The target is a bacterial RsbT co-antagonist protein RsbRD N-terminal domain-containing protein.

Target sequence: MYAFADKLLEVTERHADKIAAQWCKSVRSNPHTQWFHDRKPDDCTNFALDFYRNFRVVYFDEKPYKKLEKYFADYAEESFRKGVPMEEAIYALIMMRRHIWLYADFQALFVTAIDAHRAVETLNRTIRVFDQGIFVILKRYGEMRKGKA

Starting binder sequence: SDKELAIERLKASIEELKEFYEELVEKVKEEAEDDDDDDDDDTKIMLRIFKEQYKLNVKSYEDLIEKLKNQ

This is the structural model for those sequences.
């Protein structure tokens, strides 16, 4: 049963441009994302737009997580080639997750959910998707520094 | 009740978060062992990030538990 997750993903996809714009304002002022401070707004926004439009694919992935690994490896490769430091690429991704919660007012949606115990699985899975992705970024940055493109 | 089931699932999820982050920390350490170069900074960064994520996610679940109890 994925009813709560489907609603969250639909909101994220439908409002991806608004969420990405809010994310962009945040990363342009956050001390952990300095590379983004002098990016043009469209270049900044496009980092998050691609993720929010693909979040459903990585969210529903199953072991051995091939789609999740490919997506975040591609994210790492693009970020590396643009000169984004690994830590800043990771914090940018952490903030993408945060801005989904802020936009959806997740805590209000959670406490009013009809099947709140099933909504906990959405929380658990979202955390695992993002933090597994963070590890993939570490691994891919390491490979690219060694020339394994 | 659904609320009590959600509280129980959140408490169990906090324990599962501990196991999840312990596994991620071990994977980071294994990557560092495969690389004898000067990448110790990346290891320190990643261990700090996962420690921070663990603490923030536990706090987030504890906050949800309290909100459910106060409904």
């Amino acid at each position: 049963m994925y009813a709560f997750a489907d609603k969250l993903l639909e909101v994220t996809e439908r409002h991806a441009d608004k969420i990405a714009a809010q994310w962009c304002k945040s990363v342009r002022s956050n001390p952990h994302t300095q590379w983004f401070h002098d990016r043009k707004p469209d270049d900044c926004t496009n980092f998050a737009l691609d993720f929010y439009r693909n979040f459903r694919v990585v969210y529903f992935d199953e072991k051995p997580y091939k789609k999740l690994e490919k997506y975040f490896a591609d994210y790492a490769e693009e970020s590396f080639r643009k000169g984004v430091p690994m830590e800043e690429a990771i914090y940018a991704l952490i903030m993408m997750r945060r801005h989904i919660w802020l936009y959806a007012d997740f805590q209000a949606l959670f406490v009013t959910a009809i099947d709140a115990h099933r909504a906990v699985e959405t929380l658990n899975r979202t955390i695992r998707v993002f933090d597994q992705g963070i590890f993939v970024i570490l691994k891919r940055y390491g490979e690219m520094r060694k020339g394994k493109a | 009740s659904d609320k009590e089931l959600a509280i129980e699932r959140l408490k169990a999820s906090i324990e599962e978060l501990k196991e999840f982050y312990e596994e991620l920390v071990e994977k980071v350490k294994e990557e560092a062992e495969d690389d004898d170069d000067d990448d110790d900074d990346d290891t320190k960064i990643m261990l700090r990030i996962f420690k921070e994520q663990y603490k923030l996610n536990v706090k987030s679940y504890e906050d949800l538990i309290e909100k459910l109890k106060n409904q």

All structures and binding effects described here are model predictions, and none is an experimental measurement.

## Design 1

A6N+R9L+E16Q changes the binder's first helix. Ala6 rests against target Ala116 and His117, while Arg9 and Glu16 form salt bridges with target Glu121 and Arg128. For binding, the combination is predicted to be very harmful. No reliable pose emerges, perhaps because neutral side chains cannot replace those charge pairs. The starting design remains the incumbent.

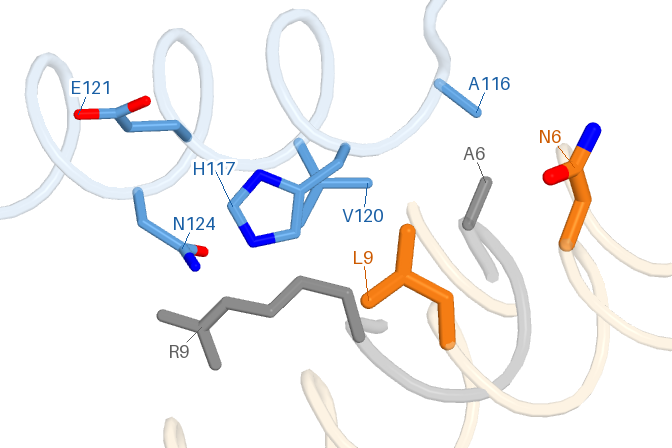
R9L and A6N near target Ala116, His117, Val120 and Glu121, with old side chains gray, new ones orange and target residues blue. Here and below, any dashes link polar atoms that lie close in one sampled model; a bond that most other predictions lack is treated as absent in the text.

## Design 2

In Y21F+R48E, binder Tyr21 starts out hydrogen-bonded to target Asp131, and binder Arg48 engages target Glu87 and Tyr91. For this pair, predicted binding is much lower. Neither replacement holds a steady contact. Phenylalanine lacks the bonding hydroxyl, and glutamate may be repelled by Glu87.

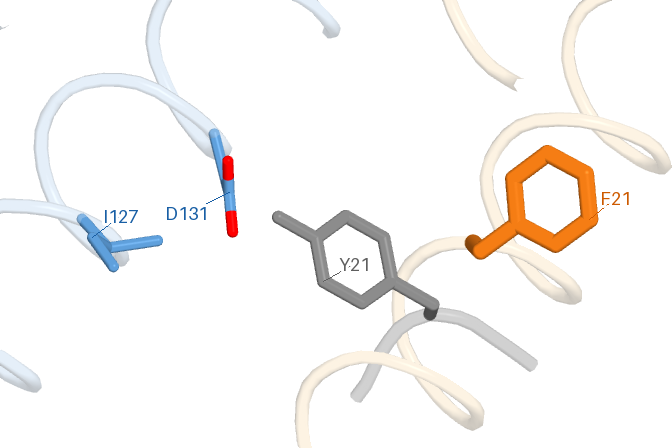
Y21F with target Ile127 and Asp131.

## Design 3

A6V+D39T+I49F alters binder Ala6, beside target Ala116 and His117; loop residue Asp39, which grazes target Arg145; and Ile49, against target Ile90 and Tyr91. Should these be adopted, the target is expected to be held far more weakly. The binder's placement becomes uncertain, possibly through crowding by valine or phenylalanine.

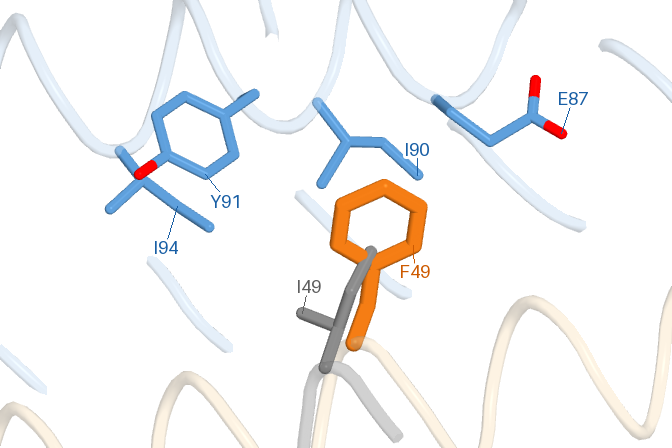
I49F with target Glu87, Ile90, Tyr91 and Ile94.

## Design 4

K27L+D35E+K67L replaces binder Lys27, lying on target Phe135; Asp35, paired with target Lys146; and Lys67, hydrogen-bonded to target Gln107. The modelled effect on binding is severely harmful. Leu27 still meets Phe135 and Leu67 reaches target Val111, but Glu35 finds no stable partner. The lost polar links may outweigh the added hydrophobicity.

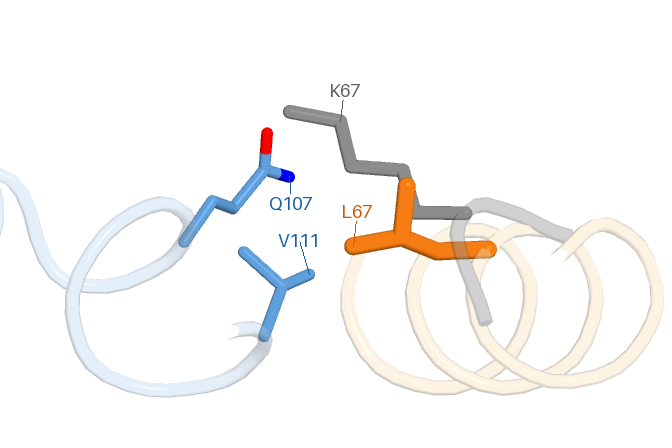
K67L with target Gln107 and Val111.

## Design 5

D2R+I45H+N57V changes binder Asp2, hydrogen-bonded to target His117 and the Ala116 backbone; Ile45, against target Glu87; and Asn57, hydrogen-bonded to target Arg97. For this set, computed binding is far lower. No dependable pose is found. Removing the like-charge pairing of Asp2 with target Asp115 may not make up for disturbing those hydrogen bonds.

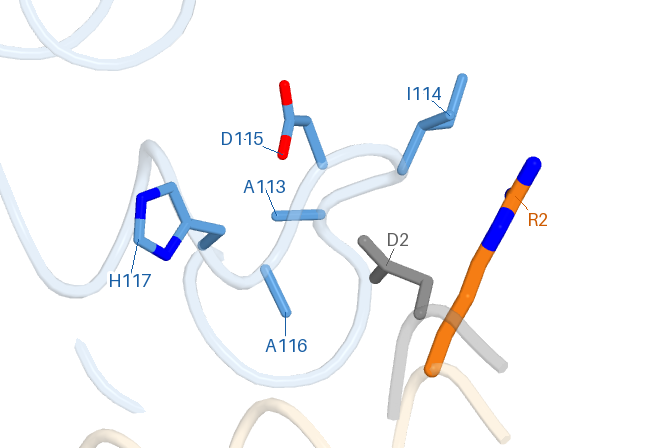
D2R with target Asp115, Ala116 and His117.

## Design 6

E16V+F20L changes binder Glu16, paired with target Arg128, and Phe20, which covers target Arg128, Asp131 and Gln132. With both adopted, the target is predicted to be held much more weakly. The replacements only brush Arg128, and binder Tyr21 loses target Asp131. Short, branched side chains probably cover this polar patch poorly.

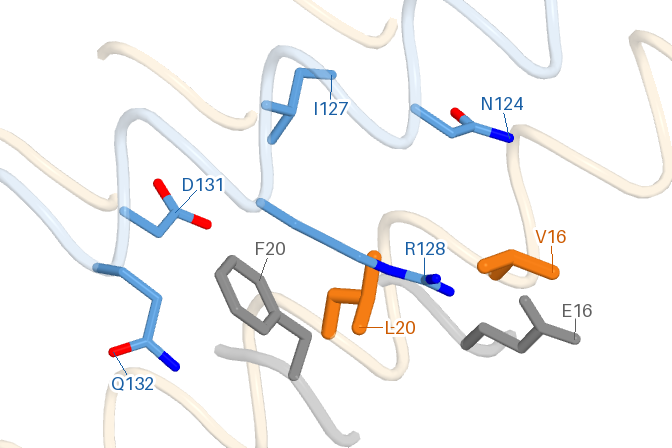
F20L and E16V with target Arg128, Asp131 and Gln132.

## Design 7

L10Q+V28L+K67D alters binder Leu10, on target Phe110 and Val120; Val28, on target Phe135 and Leu138; and Lys67, bonded to target Gln107. For binding, the set is computed to be highly detrimental. The complex cannot be modelled with confidence. Polar glutamine facing a hydrophobic patch is one plausible cause.

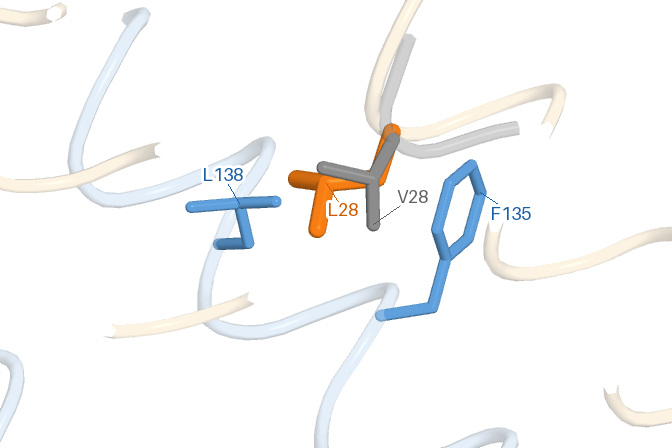
V28L with target Phe135 and Leu138.

## Design 8

D37G+L56N changes a binder loop residue and a second-helix residue, neither in steady contact with the target. For this pair, predicted binding is higher, and the design becomes the incumbent. The new residues also stay clear of the target, while binder Gln53 gains packing and a hydrogen bond with target Asp131. Any benefit is presumably indirect, perhaps through loop flexibility or helix positioning.

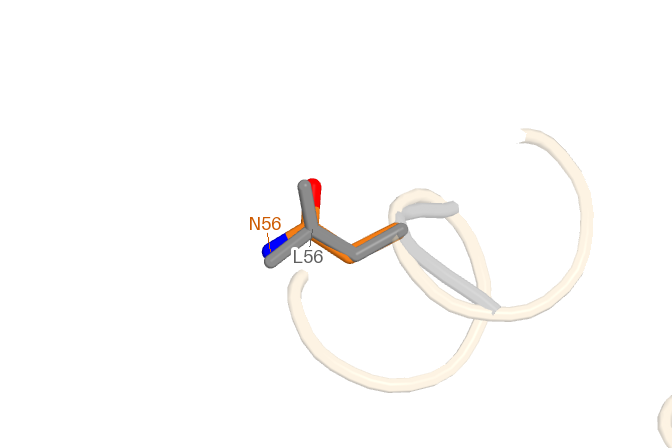
L56N, with no target residue near enough to be drawn.

## Design 9

Y61V+L64N replaces binder Tyr61, which lies on target Leu123 and Ile127 and hydrogen-bonds to target Asn124, and Leu64, against target Gln107 and Phe110. Should both be adopted, the target is expected to be held far more loosely. The replacements make only glancing contact, and binder Ser13 also loses its bond to Asn124. The smaller side chains likely leave this surface underfilled.

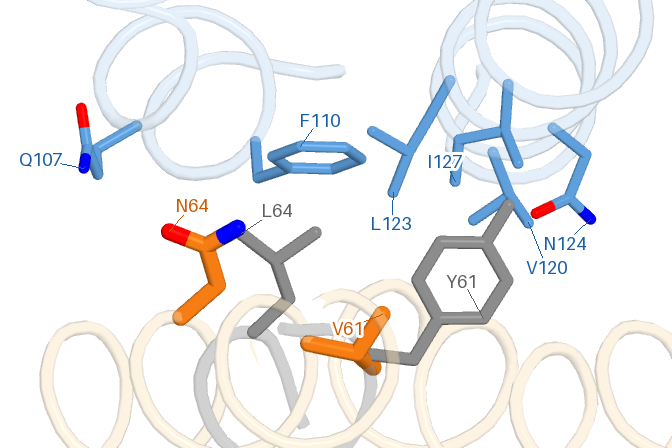
Y61V and L64N with target Gln107, Phe110, Leu123, Asn124 and Ile127.

## Design 10

A6E+E52H+L68Q changes binder Ala6, beside target Ala116 and His117; Glu52, hydrogen-bonded to target Tyr91; and Leu68, on target Phe110 and Val111. For binding, these are predicted to be very damaging. No trustworthy pose results. Polar side chains at positions 6 and 68 may be costly to bury.

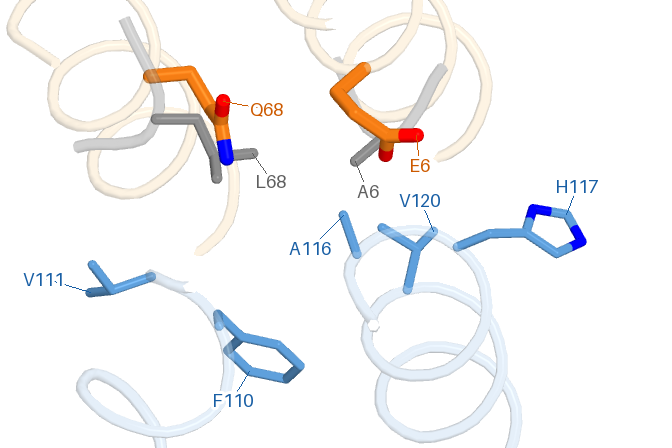
A6E and L68Q with target Phe110, Val111, Ala116 and His117.

## Design 11

A6I+D42W+K67Q revisits binder Ala6, by target Ala116 and His117, and Lys67, bonded to target Gln107. It also replaces Asp42, which touches target Met86 and pairs with target Arg145. For this set, modelled binding is lower. Trp42 spreads across target Met86, Tyr141, Gly142 and Arg145, and Ile6 trades His117 for target Phe110. The extra packing may not repay the lost salt bridge and the hydrogen bond that Gln67 fails to keep.

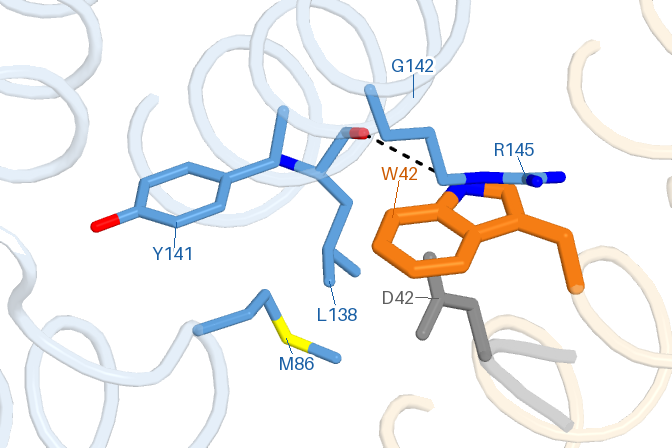
D42W with target Met86, Tyr141, Gly142 and Arg145.

## Design 12

F20M+S60D changes binder Phe20, over target Arg128, Asp131 and Gln132, and Ser60, which has no regular partner. With both adopted, the target is predicted to be held about equally tightly, so the incumbent stays. Met20 keeps only Arg128, and binder Tyr21 and Gln53 lose their bonds to Asp131. A new salt bridge from Asp60 to target Arg98 may offset these losses.

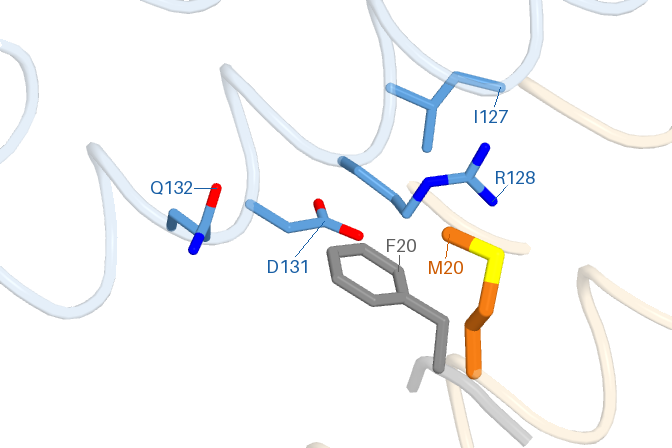
F20M with target Ile127, Arg128, Asp131 and Gln132.

## Design 13

R48Y+E52Q+Y61L replaces binder Arg48 and Glu52, both bonded to target Tyr91, with Arg48 also pairing with target Glu87. It also replaces Tyr61, which spans target Leu123, Asn124 and Ile127. The computed effect on binding is strongly harmful. The pose is unresolved. Tyrosine cannot supply arginine's charge, and leucine, like valine earlier, lacks the reach and hydroxyl that seem useful at position 61.

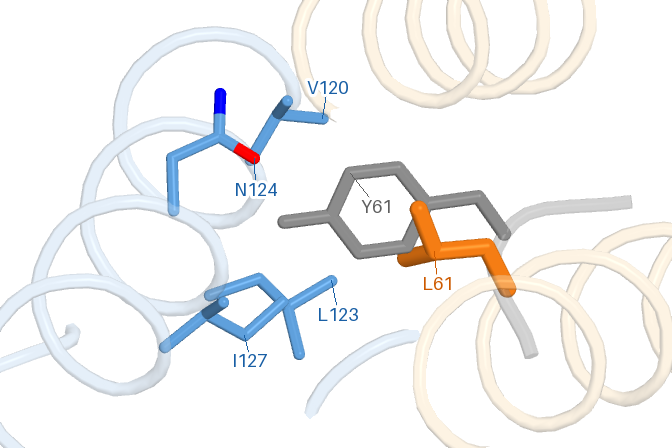
Y61L with target Leu123, Asn124 and Ile127.

## Design 14

S13G+E31Y changes binder Ser13, hydrogen-bonded to target Asn124, and Glu31, against target Phe135 and Lys139. For this pair, predicted binding is roughly steady, and the incumbent is retained. Tyr31 keeps the same partners, while Gly13 makes only faint contact. Binder Glu16 now bonds to Asn124, which may compensate for the missing serine.

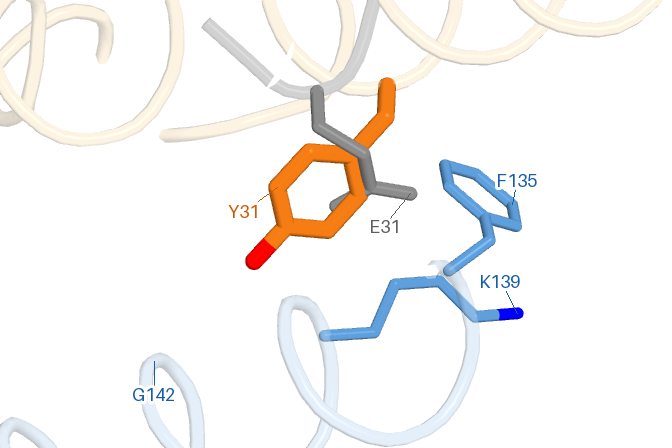
E31Y with target Phe135, Lys139 and Gly142.

## Design 15

D36N+R48Y+L68F alters binder Asp36, which skims target Lys146; Arg48, bonded to target Glu87 and Tyr91; and Leu68, on target Phe110 and Val111. Should these be adopted, the target is expected to be held much more weakly. Asn36 has no lasting contact, Tyr48 turns to target His32, and Phe68 swaps Val111 for target Ala116. Losing the Glu87 salt bridge is a likely contributor, as in the other Arg48 variants.

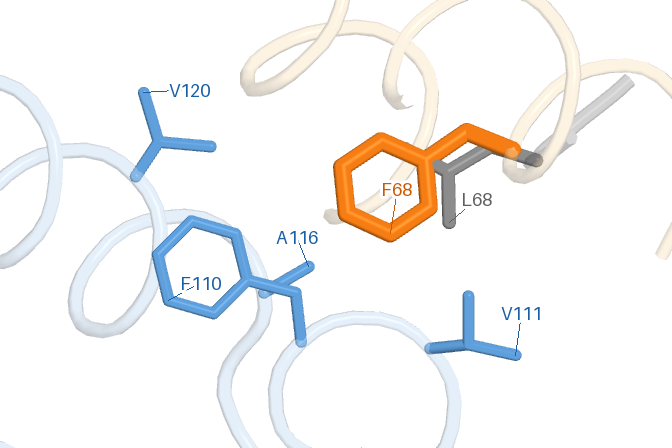
L68F with target Phe110, Val111 and Ala116.

## Design 16

F20M+D38I+M46V changes binder Phe20, over target Arg128, Asp131 and Gln132; Asp38, without a steady partner; and Met46, against target Met86, Ile90, Ile134 and Leu138. For binding, the combination is predicted to be beneficial, and it becomes the incumbent. Met20 lies on target Ile127 and Arg128, Val46 keeps Met86 and Leu138, and Ile38 joins it on Leu138. Hydrophobic packing from the loop may help, though no mutation is tested alone. Binder Tyr21 loses Asp131, suggesting that bond is dispensable.

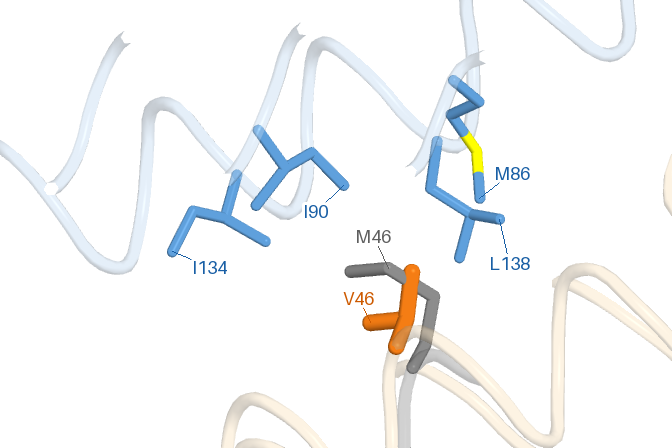
M46V with target Met86, Ile90, Ile134 and Leu138.

## What the predictions favor

The best design overall is design 16, which carries D37G+L56N+F20M+D38I+M46V and is predicted to bind better than the start, with a confidently modelled interface.

Final binder sequence: SDKELAIERLKASIEELKEMYEELVEKVKEEAEDDDGIDDDDTKIVLRIFKEQYKNNVKSYEDLIEKLKNQ

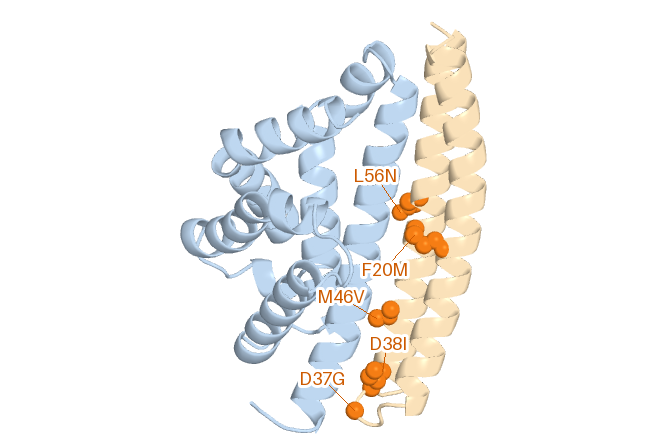
The final complex, with the target pale blue, the binder pale orange and side chains that differ from the start as orange spheres.

Because mutations come in groups, preferences at single positions remain inferences. The predictions favor two helices that cover the target's hydrophobic patches. Binder Leu10, Leu64 and Leu68 surround target Phe110, Ile49 meets target Ile90 and Tyr91, and Val28, Ile38 and Val46 gather at target Leu138. Position 61 appears to need tyrosine's combination of packing on target Ile127 and hydrogen bonding to target Asn124. Position 6 seems best kept small, and position 20 accepts methionine.

Around this core, the predictions favor complementary charges: binder Arg9, Asp35, Asp42 and Arg48 opposite target Glu121, Lys146, Arg145 and Glu87, respectively. Binder Asp2, Glu52 and Asn57 supply hydrogen bonds to target His117, Tyr91 and Arg97.

The changes to avoid, judging by the predictions, are polar substitutions at the leucines around Phe110, larger residues at position 6, aliphatic replacements for Tyr61, and replacing Arg48 or Lys67. The binder's acidic loop is the most promising place to explore, since both designs with predicted gains replace an aspartate there that has no steady target contact.